# Side-chain requirements of a nanobody at a helical surface of a DUF86 domain-containing protein

The surface considered here poses a mixed chemical problem: greasy side chains lie close to acidic and polar ones, so a binder must bury nonpolar groups without stranding charge. The target is a bacterial DUF86 domain-containing protein, and the binder is a nanobody (VHH) of 117 residues. Structures and binding outcomes alike are computational estimates; none has been measured.

Target sequence: MKDRYIFIAAALESIELIQSYIEGYDLTGFLADRKTQDAVIRNLEIIGQALKDFGIETLLAEQPNMPWREIAGMRNVLAHEYLGVDSVMVWETVQTHLDTLQQALETIMEQPNL

Starting nanobody sequence: EVQLVESGGGLVQPGGSLRLSCVGSGRINGIFEMGWYRQAPGQEPEFLARIDFLGFIDYADSVKGRFTISRDLAKSTVYLQMDYLKPEDTAVYYCNAVIGADGEEAWGQGTQVTVSS

Folding the sequences together gives this model.
Amino acid sequence: MKDRYIFIAAALESIELIQSYIEGYDLTGFLADRKTQDAVIRNLEIIGQALKDFGIETLLAEQPNMPWREIAGMRNVLAHEYLGVDSVMVWETVQTHLDTLQQALETIMEQPNL
Amino acid sequence: EVQLVESGGGLVQPGGSLRLSCVGSGRINGIFEMGWYRQAPGQEPEFLARIDFLGFIDYADSVKGRFTISRDLAKSTVYLQMDYLKPEDTAVYYCNAVIGADGEEAWGQGTQVTVSS
Repeated sequence: MKDRYIFIAAALESIELIQSYIEGYDLTGFLADRKTQDAVIRNLEIIGQALKDFGIETLLAEQPNMPWREIAGMRNVLAHEYLGVDSVMVWETVQTHLDTLQQALETIMEQPNL
Repeated sequence: EVQLVESGGGLVQPGGSLRLSCVGSGRINGIFEMGWYRQAPGQEPEFLARIDFLGFIDYADSVKGRFTISRDLAKSTVYLQMDYLKPEDTAVYYCNAVIGADGEEAWGQGTQVTVSS
């Protein structure tokens, strides 16, 4: 039980990294910086895998209003194998949802039975 | 270019239910979110519900608990289940899609919902 919460901590660390990488950026700056784009996408993939390793069904039981399956697979939606990465959608995802995801994960880490 | 077609409107008695459908076609790969609005004659458009490509959902307070948005990604379709309908829900209901970060929007033609005895 205790060991699987390392996956929530890993997801939170990757969220913090993304926030750091894009600090001070606007969309124009983000679109011009492929290195930062790649770093953000890699961390979104790490988040998705960490959520899967923690257990999607447990996440749904704890926070049923969050689209955990879709969040866990978001890298595959944002990075198309033959069309490449949709950097605009990556930016919108991070700006719109990352804080909500962070708060949901922090709540899970604060569960009394840790 | 994204085209949206609503269906499922009609006449219903107070307390009744309707399910609206909105089918997207065209260049649907860039759709960031889809949603529902309504407009009664002489009124400003009112936001009702939206669901984005990751499945995050938001409702207006006026319909929370009575209306439910859902989607079928395989059919590029979004639905609005409307329960416990009131005469105040009478309006033209519009489907909307937001495409990419540019904020480009597509709108359907609308479907009439009339709640009357």

Numbering is sequential along each chain, not an antibody scheme. The target site, mostly helical, combines nonpolar residues (I71, M74, V77, L78, V88, M89) with acidic E70, D86 and E92 and polar T93, T96 and H97. The starting nanobody has no reliably modelled placement on it. Each round tests one or two replacements in the parent sequence, the best design so far, and only a predicted improvement is carried forward.

## Round 1: positions 32 and 101

The pair F to D at position 32 (CDR1) and A to T at position 101 (CDR3) is predicted to compromise affinity for the target, so the parent sequence stands. Neither design has a dependable pose, so contacts cannot explain the result. One possible factor is that D puts a negative charge where an aromatic ring was, facing a site that already holds acidic residues. The two effects cannot be separated.

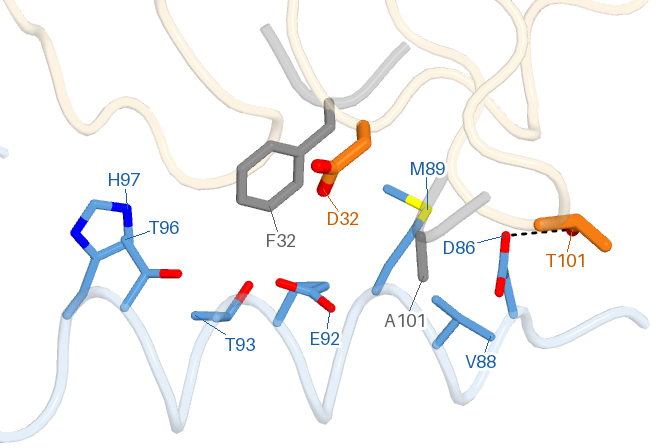
F to D at position 32 and A to T at position 101, with the old side chains gray, the new ones orange and target residues including M89, E92 and T93 blue. The close-ups each come from a single predicted structure, whose polar contacts are dashed; a bond that most other predictions lack is treated as absent in the text.

## Round 2: positions 29 and 53

N to S at position 29 (CDR1) together with F to Y at position 53 (CDR2) is predicted to strengthen binding to the target, and both replacements enter the parent sequence. The interface now has a usable model. In it, binder S29 makes only slight contact with target H80 and M89, while Y53 lies against V77, L78 and M89 and hydrogen-bonds to T93. Y keeps the aromatic ring of F and adds a hydroxyl, which plausibly suits a greasy patch with a polar neighbor, though the gain belongs to the pair.

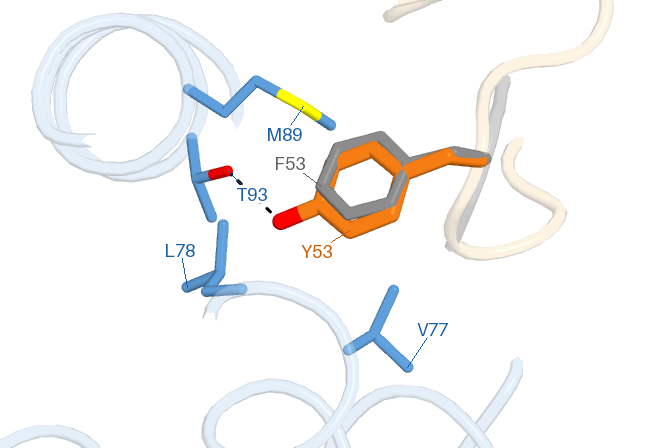
F to Y at position 53, shown with target residues V77, L78, M89 and T93.

## Round 3: position 101

A to G at position 101: probably a neutral change, and the parent sequence is kept. A101 makes light contact with target V88; G101 lightly touches L27, V88 and E92. Elsewhere, binder F32 loses its packing against T93. Removing one methyl group from a lightly engaged position would be expected to matter little.

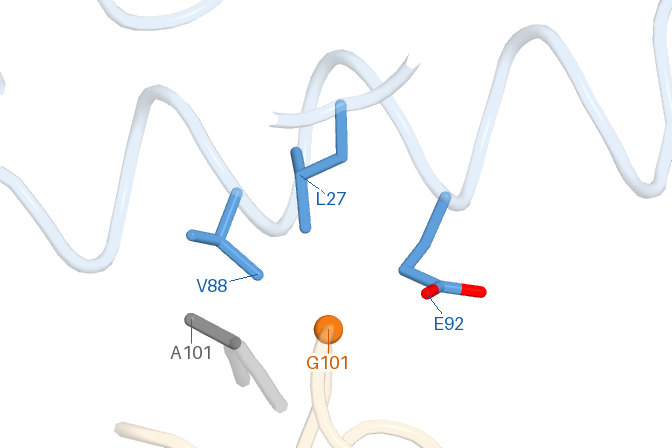
A to G at position 101, shown with target residues L27, V88 and E92.

## Round 4: positions 54 and 101

With L to A at position 54 (CDR2) and A to R at position 101 in place, binding to the target is predicted to be far weaker than for the parent sequence, which stays unchanged. In the parent, L54 packs against target E70 and M74, and A101 grazes V88. The variant has no trustworthy pose. A is much smaller than L and could fill less of the space beside M74, but the bulky, charged R may contribute equally.

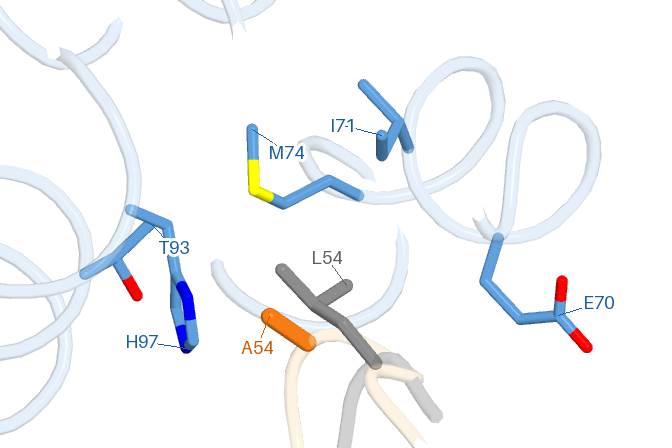
L to A at position 54, shown with target residues including E70, I71 and M74.

## Round 5: position 56

The F to H replacement at position 56 (CDR2) is predicted to compromise affinity severely, and it is not carried forward. Parent F56 is buried against target M66, P67, I71 and H97, while the H56 variant has no reliable pose. As the only change, it carries the whole predicted loss. H is smaller and more polar than F, a likely handicap in this largely nonpolar contact.

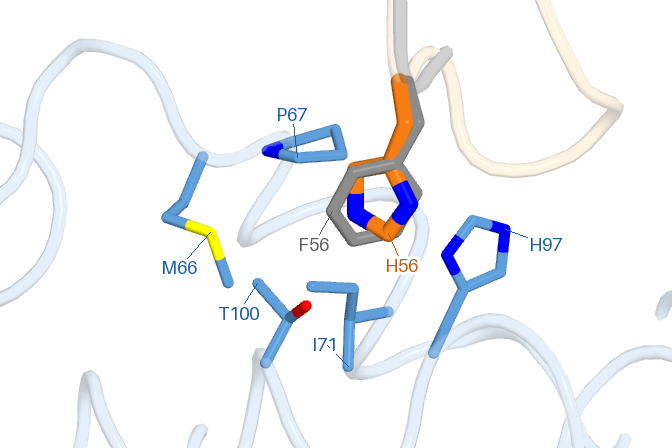
F to H at position 56, laid onto the earlier design's pose, with target residues including M66, P67, I71 and H97.

## Round 6: positions 53 and 100

Y to M at position 53 and G to N at position 100 (CDR3) together are predicted to weaken binding to the target greatly; the parent sequence remains. Y53 packs on target V77, L78 and M89 and hydrogen-bonds to T93, whereas G100 only brushes V88. The variant's placement is unresolved. M is nonpolar but has neither ring nor hydroxyl, so it could not reproduce Y53's full role. The share due to N100 is unknown.

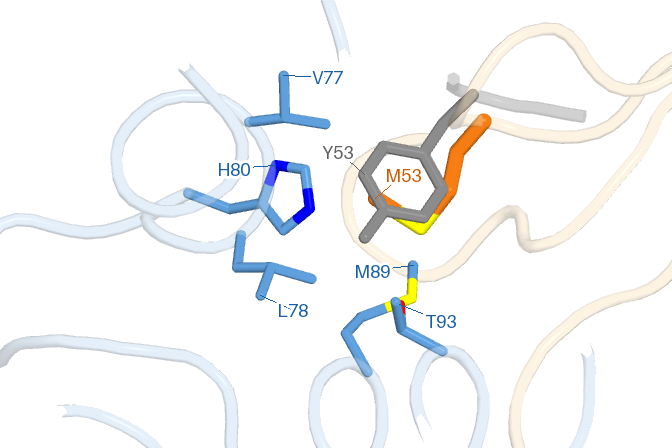
Y to M at position 53, shown with target residues including V77, L78, M89 and T93.

## Round 7: positions 31 and 55

I to F at position 31 (CDR1) with G to A at position 55 (CDR2): probably a much worse binder, so neither replacement is kept. In the parent, I31 has slight contact with target M89, and G55 with P67. Such small contacts do not account for so large a predicted loss, and the variant has no clear pose. Both replacements add bulk, which may disturb the fit, but this is only a guess.

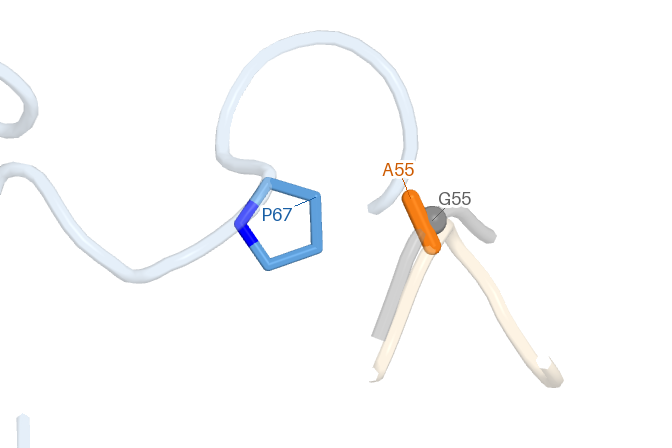
G to A at position 55, laid onto the earlier design's pose, with target residue P67.

## Round 8: position 56

With F to W at position 56 in place, binding to the target is predicted to be far weaker than for the parent sequence, which is retained. F56 again starts from its packing on target M66, P67, I71 and H97, and W56 yields no dependable pose. W is aromatic and largely nonpolar, so those qualities alone do not seem sufficient; its larger size may exceed the space available.

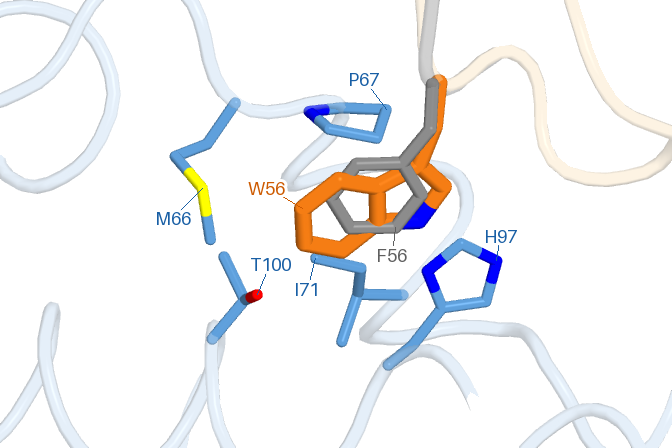
F to W at position 56, shown with target residues including M66, P67, I71 and H97.

## Round 9: position 98

The V to R replacement at position 98 (CDR3) is predicted to boost affinity for the target and joins the parent sequence. V98 has no lasting contact with the target, whereas R98 forms a salt bridge with target E92. Because nothing else changes, the predicted gain belongs to this replacement, and the pairing of opposite charges is its likely source.

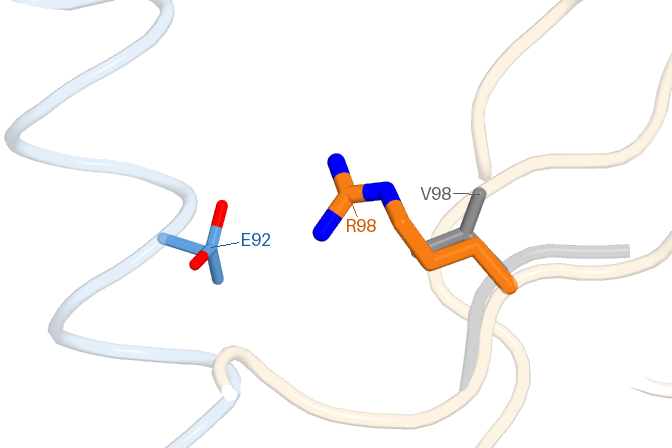
V to R at position 98, shown with target residue E92.

## Round 10: positions 100 and 101

G to A at position 100 and A to G at position 101 together are predicted to strengthen binding to the target, and both are carried forward. G100 merely brushes target V88, while A100 packs on V88, M89 and E92. A101's packing on E92 gives way to a hydrogen bond from the backbone of G101 to the same residue. A small nonpolar side chain at 100 plausibly suits V88 and M89, but the pair's effects are not isolated.

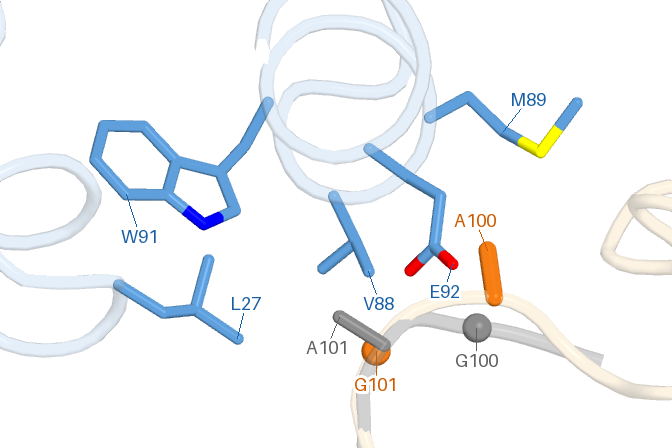
G to A at position 100 and A to G at position 101, shown with target residues including V88, M89 and E92.

## Round 11: positions 98 and 100

R to N at position 98 with A to S at position 100: probably a much worse binder, and the parent sequence stays. R98's salt bridge with target E92 disappears, and N98 has no steady contact. A100's packing on V88, M89 and E92 thins to light touches by S100, which also reaches D86. Binder Y53 loses its packing on T93. N is uncharged and cannot replace the salt bridge, a probable part of the loss.

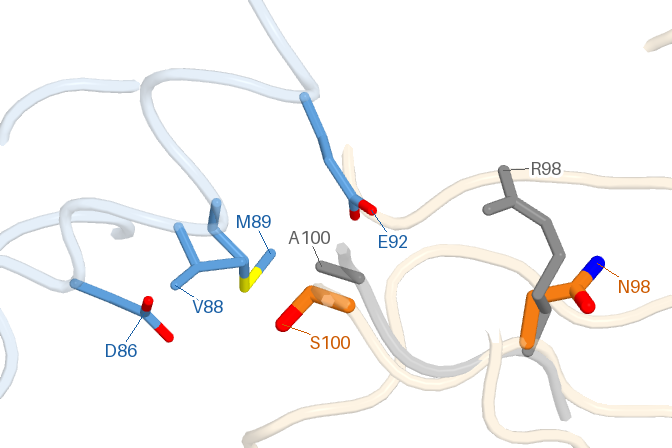
R to N at position 98 and A to S at position 100, shown with target residues D86, V88, M89 and E92.

## Round 12: positions 30 and 102

With G to S at position 30 (CDR1) and D to T at position 102 (CDR3) in place, binding to the target is predicted to be about the same as for the parent sequence, which is kept. Residue 30 touches target M89 lightly before and after, and residue 102 has no steady contact either way. A100 loses its packing on V88, with no clear predicted penalty. Peripheral positions like these may tolerate small polar changes.

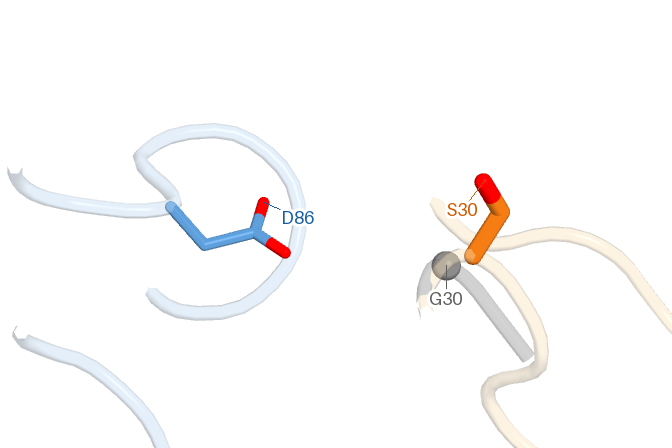
G to S at position 30, shown with target residue D86.

## Round 13: positions 54 and 98

The pair L to H at position 54 and R to H at position 98 is predicted to compromise affinity heavily, and the parent sequence is unchanged. At stake are L54's packing on target E70 and M74 and R98's salt bridge with E92; the variant has no reliable pose. H is more polar than L and less dependably charged than R, so either site could suffer.

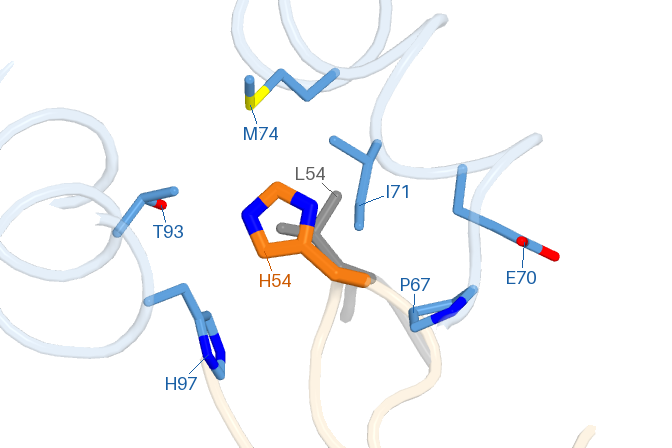
L to H at position 54, laid onto the earlier design's pose, with target residues including E70, I71 and M74.

## Round 14: positions 54 and 98

L to A at position 54 and R to T at position 98 together are predicted to weaken binding to the target greatly, and neither is kept. This variant does have a readable pose. A54 only skims target P67, E70, M74, T93 and H97, and T98 has no steady contact in place of the salt bridge with E92. Y53 loses both its packing on and hydrogen bond to T93, and A100 its packing on V88; D52 gains packing on H97. Lost bulk at 54 and lost charge at 98 both fit the prediction.

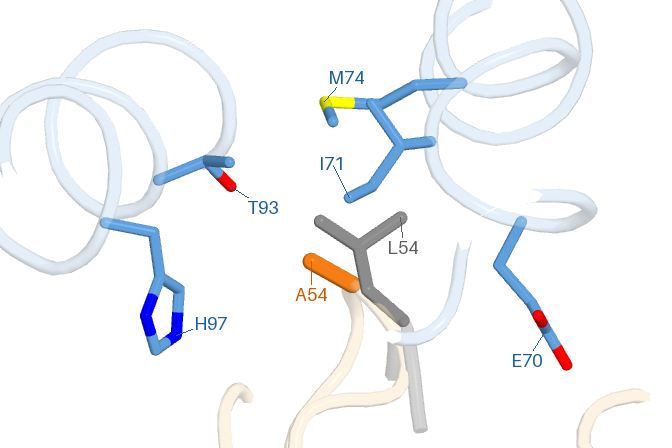
L to A at position 54, shown with target residues including E70, I71 and M74.

## Round 15: positions 53 and 54

Y to W at position 53 with L to Q at position 54: probably a much worse binder, so the parent sequence remains. Y53 packs on target V77, L78, M89 and T93 and hydrogen-bonds to T93; L54 packs on E70 and M74. The variant has no settled pose. W keeps an aromatic ring but is larger and lacks the hydroxyl, while Q brings polarity to a nonpolar position. Either could be responsible.

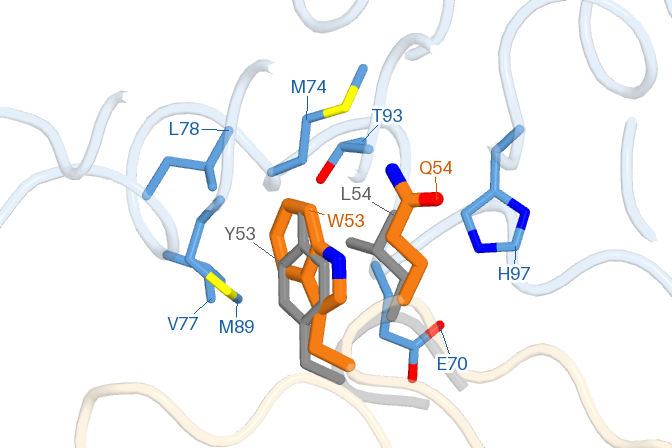
Y to W at position 53 and L to Q at position 54, laid onto the earlier design's pose, with target residues including E70, M74, L78 and T93.

## Round 16: positions 53 and 56

With Y to Q at position 53 and F to M at position 56 in place, binding to the target is predicted to be far weaker than for the parent sequence, which is retained. The parent contacts at risk are Y53's with V77, L78, M89 and T93 and F56's with M66, P67, I71 and H97. No reliable pose emerges. Both replacements remove an aromatic ring, a plausible common cause.

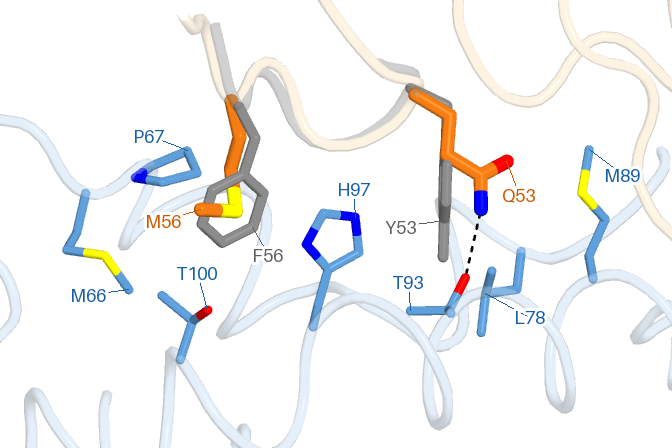
Y to Q at position 53 and F to M at position 56, shown with target residues including M66, I71-side neighbor P67, L78, M89 and T93.

## The final design and what the target favors

The best design is the parent sequence from round 10, which carries S29, Y53, R98, A100 and G101. It is predicted to bind far better than the start, with moderate confidence in the modelled interface.

Final nanobody sequence: EVQLVESGGGLVQPGGSLRLSCVGSGRISGIFEMGWYRQAPGQEPEFLARIDYLGFIDYADSVKGRFTISRDLAKSTVYLQMDYLKPEDTAVYYCNARIAGDGEEAWGQGTQVTVSS

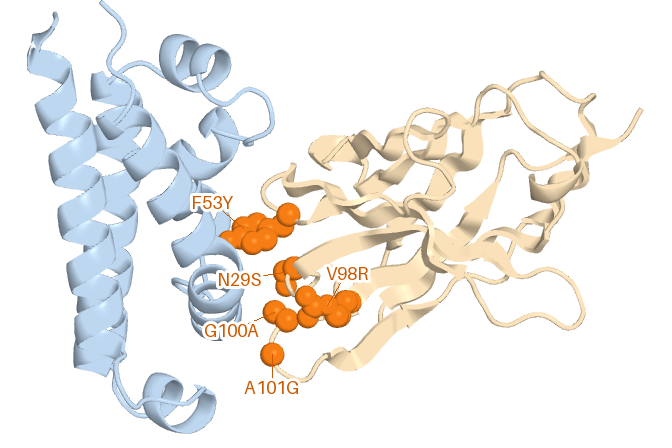
The whole final complex, with the target pale blue, the binder pale orange and the side chains that differ from the start as orange spheres.

The predictions favor a nonpolar CDR2 contact flanked by polar and charged anchoring. Position 56 gives the firmest lesson: keep F, since H and W each fail alone in the predictions, and M fails in a pair. At 53, Y is favored, combining a ring for V77, L78 and M89 with a hydrogen bond to T93; M, W and Q all accompany large predicted losses, though always beside another replacement. At 54, L suits E70 and M74, while A, H and Q fare badly, again only in pairs.

In CDR3, a positive charge at 98 is favored opposite E92. R helps alone, and the uncharged N and T, like H, coincide with predicted losses in pairs. A small nonpolar A at 100 and G at 101 work together, the latter through its backbone. In CDR1, F32 packs on M89, E92, T93 and T96, and D there is best avoided, though it was tested only in a pair. D52 hydrogen-bonds to H97 and was never varied. Extra bulk at 31 and 55 together also looks unwise, for reasons the contacts leave open.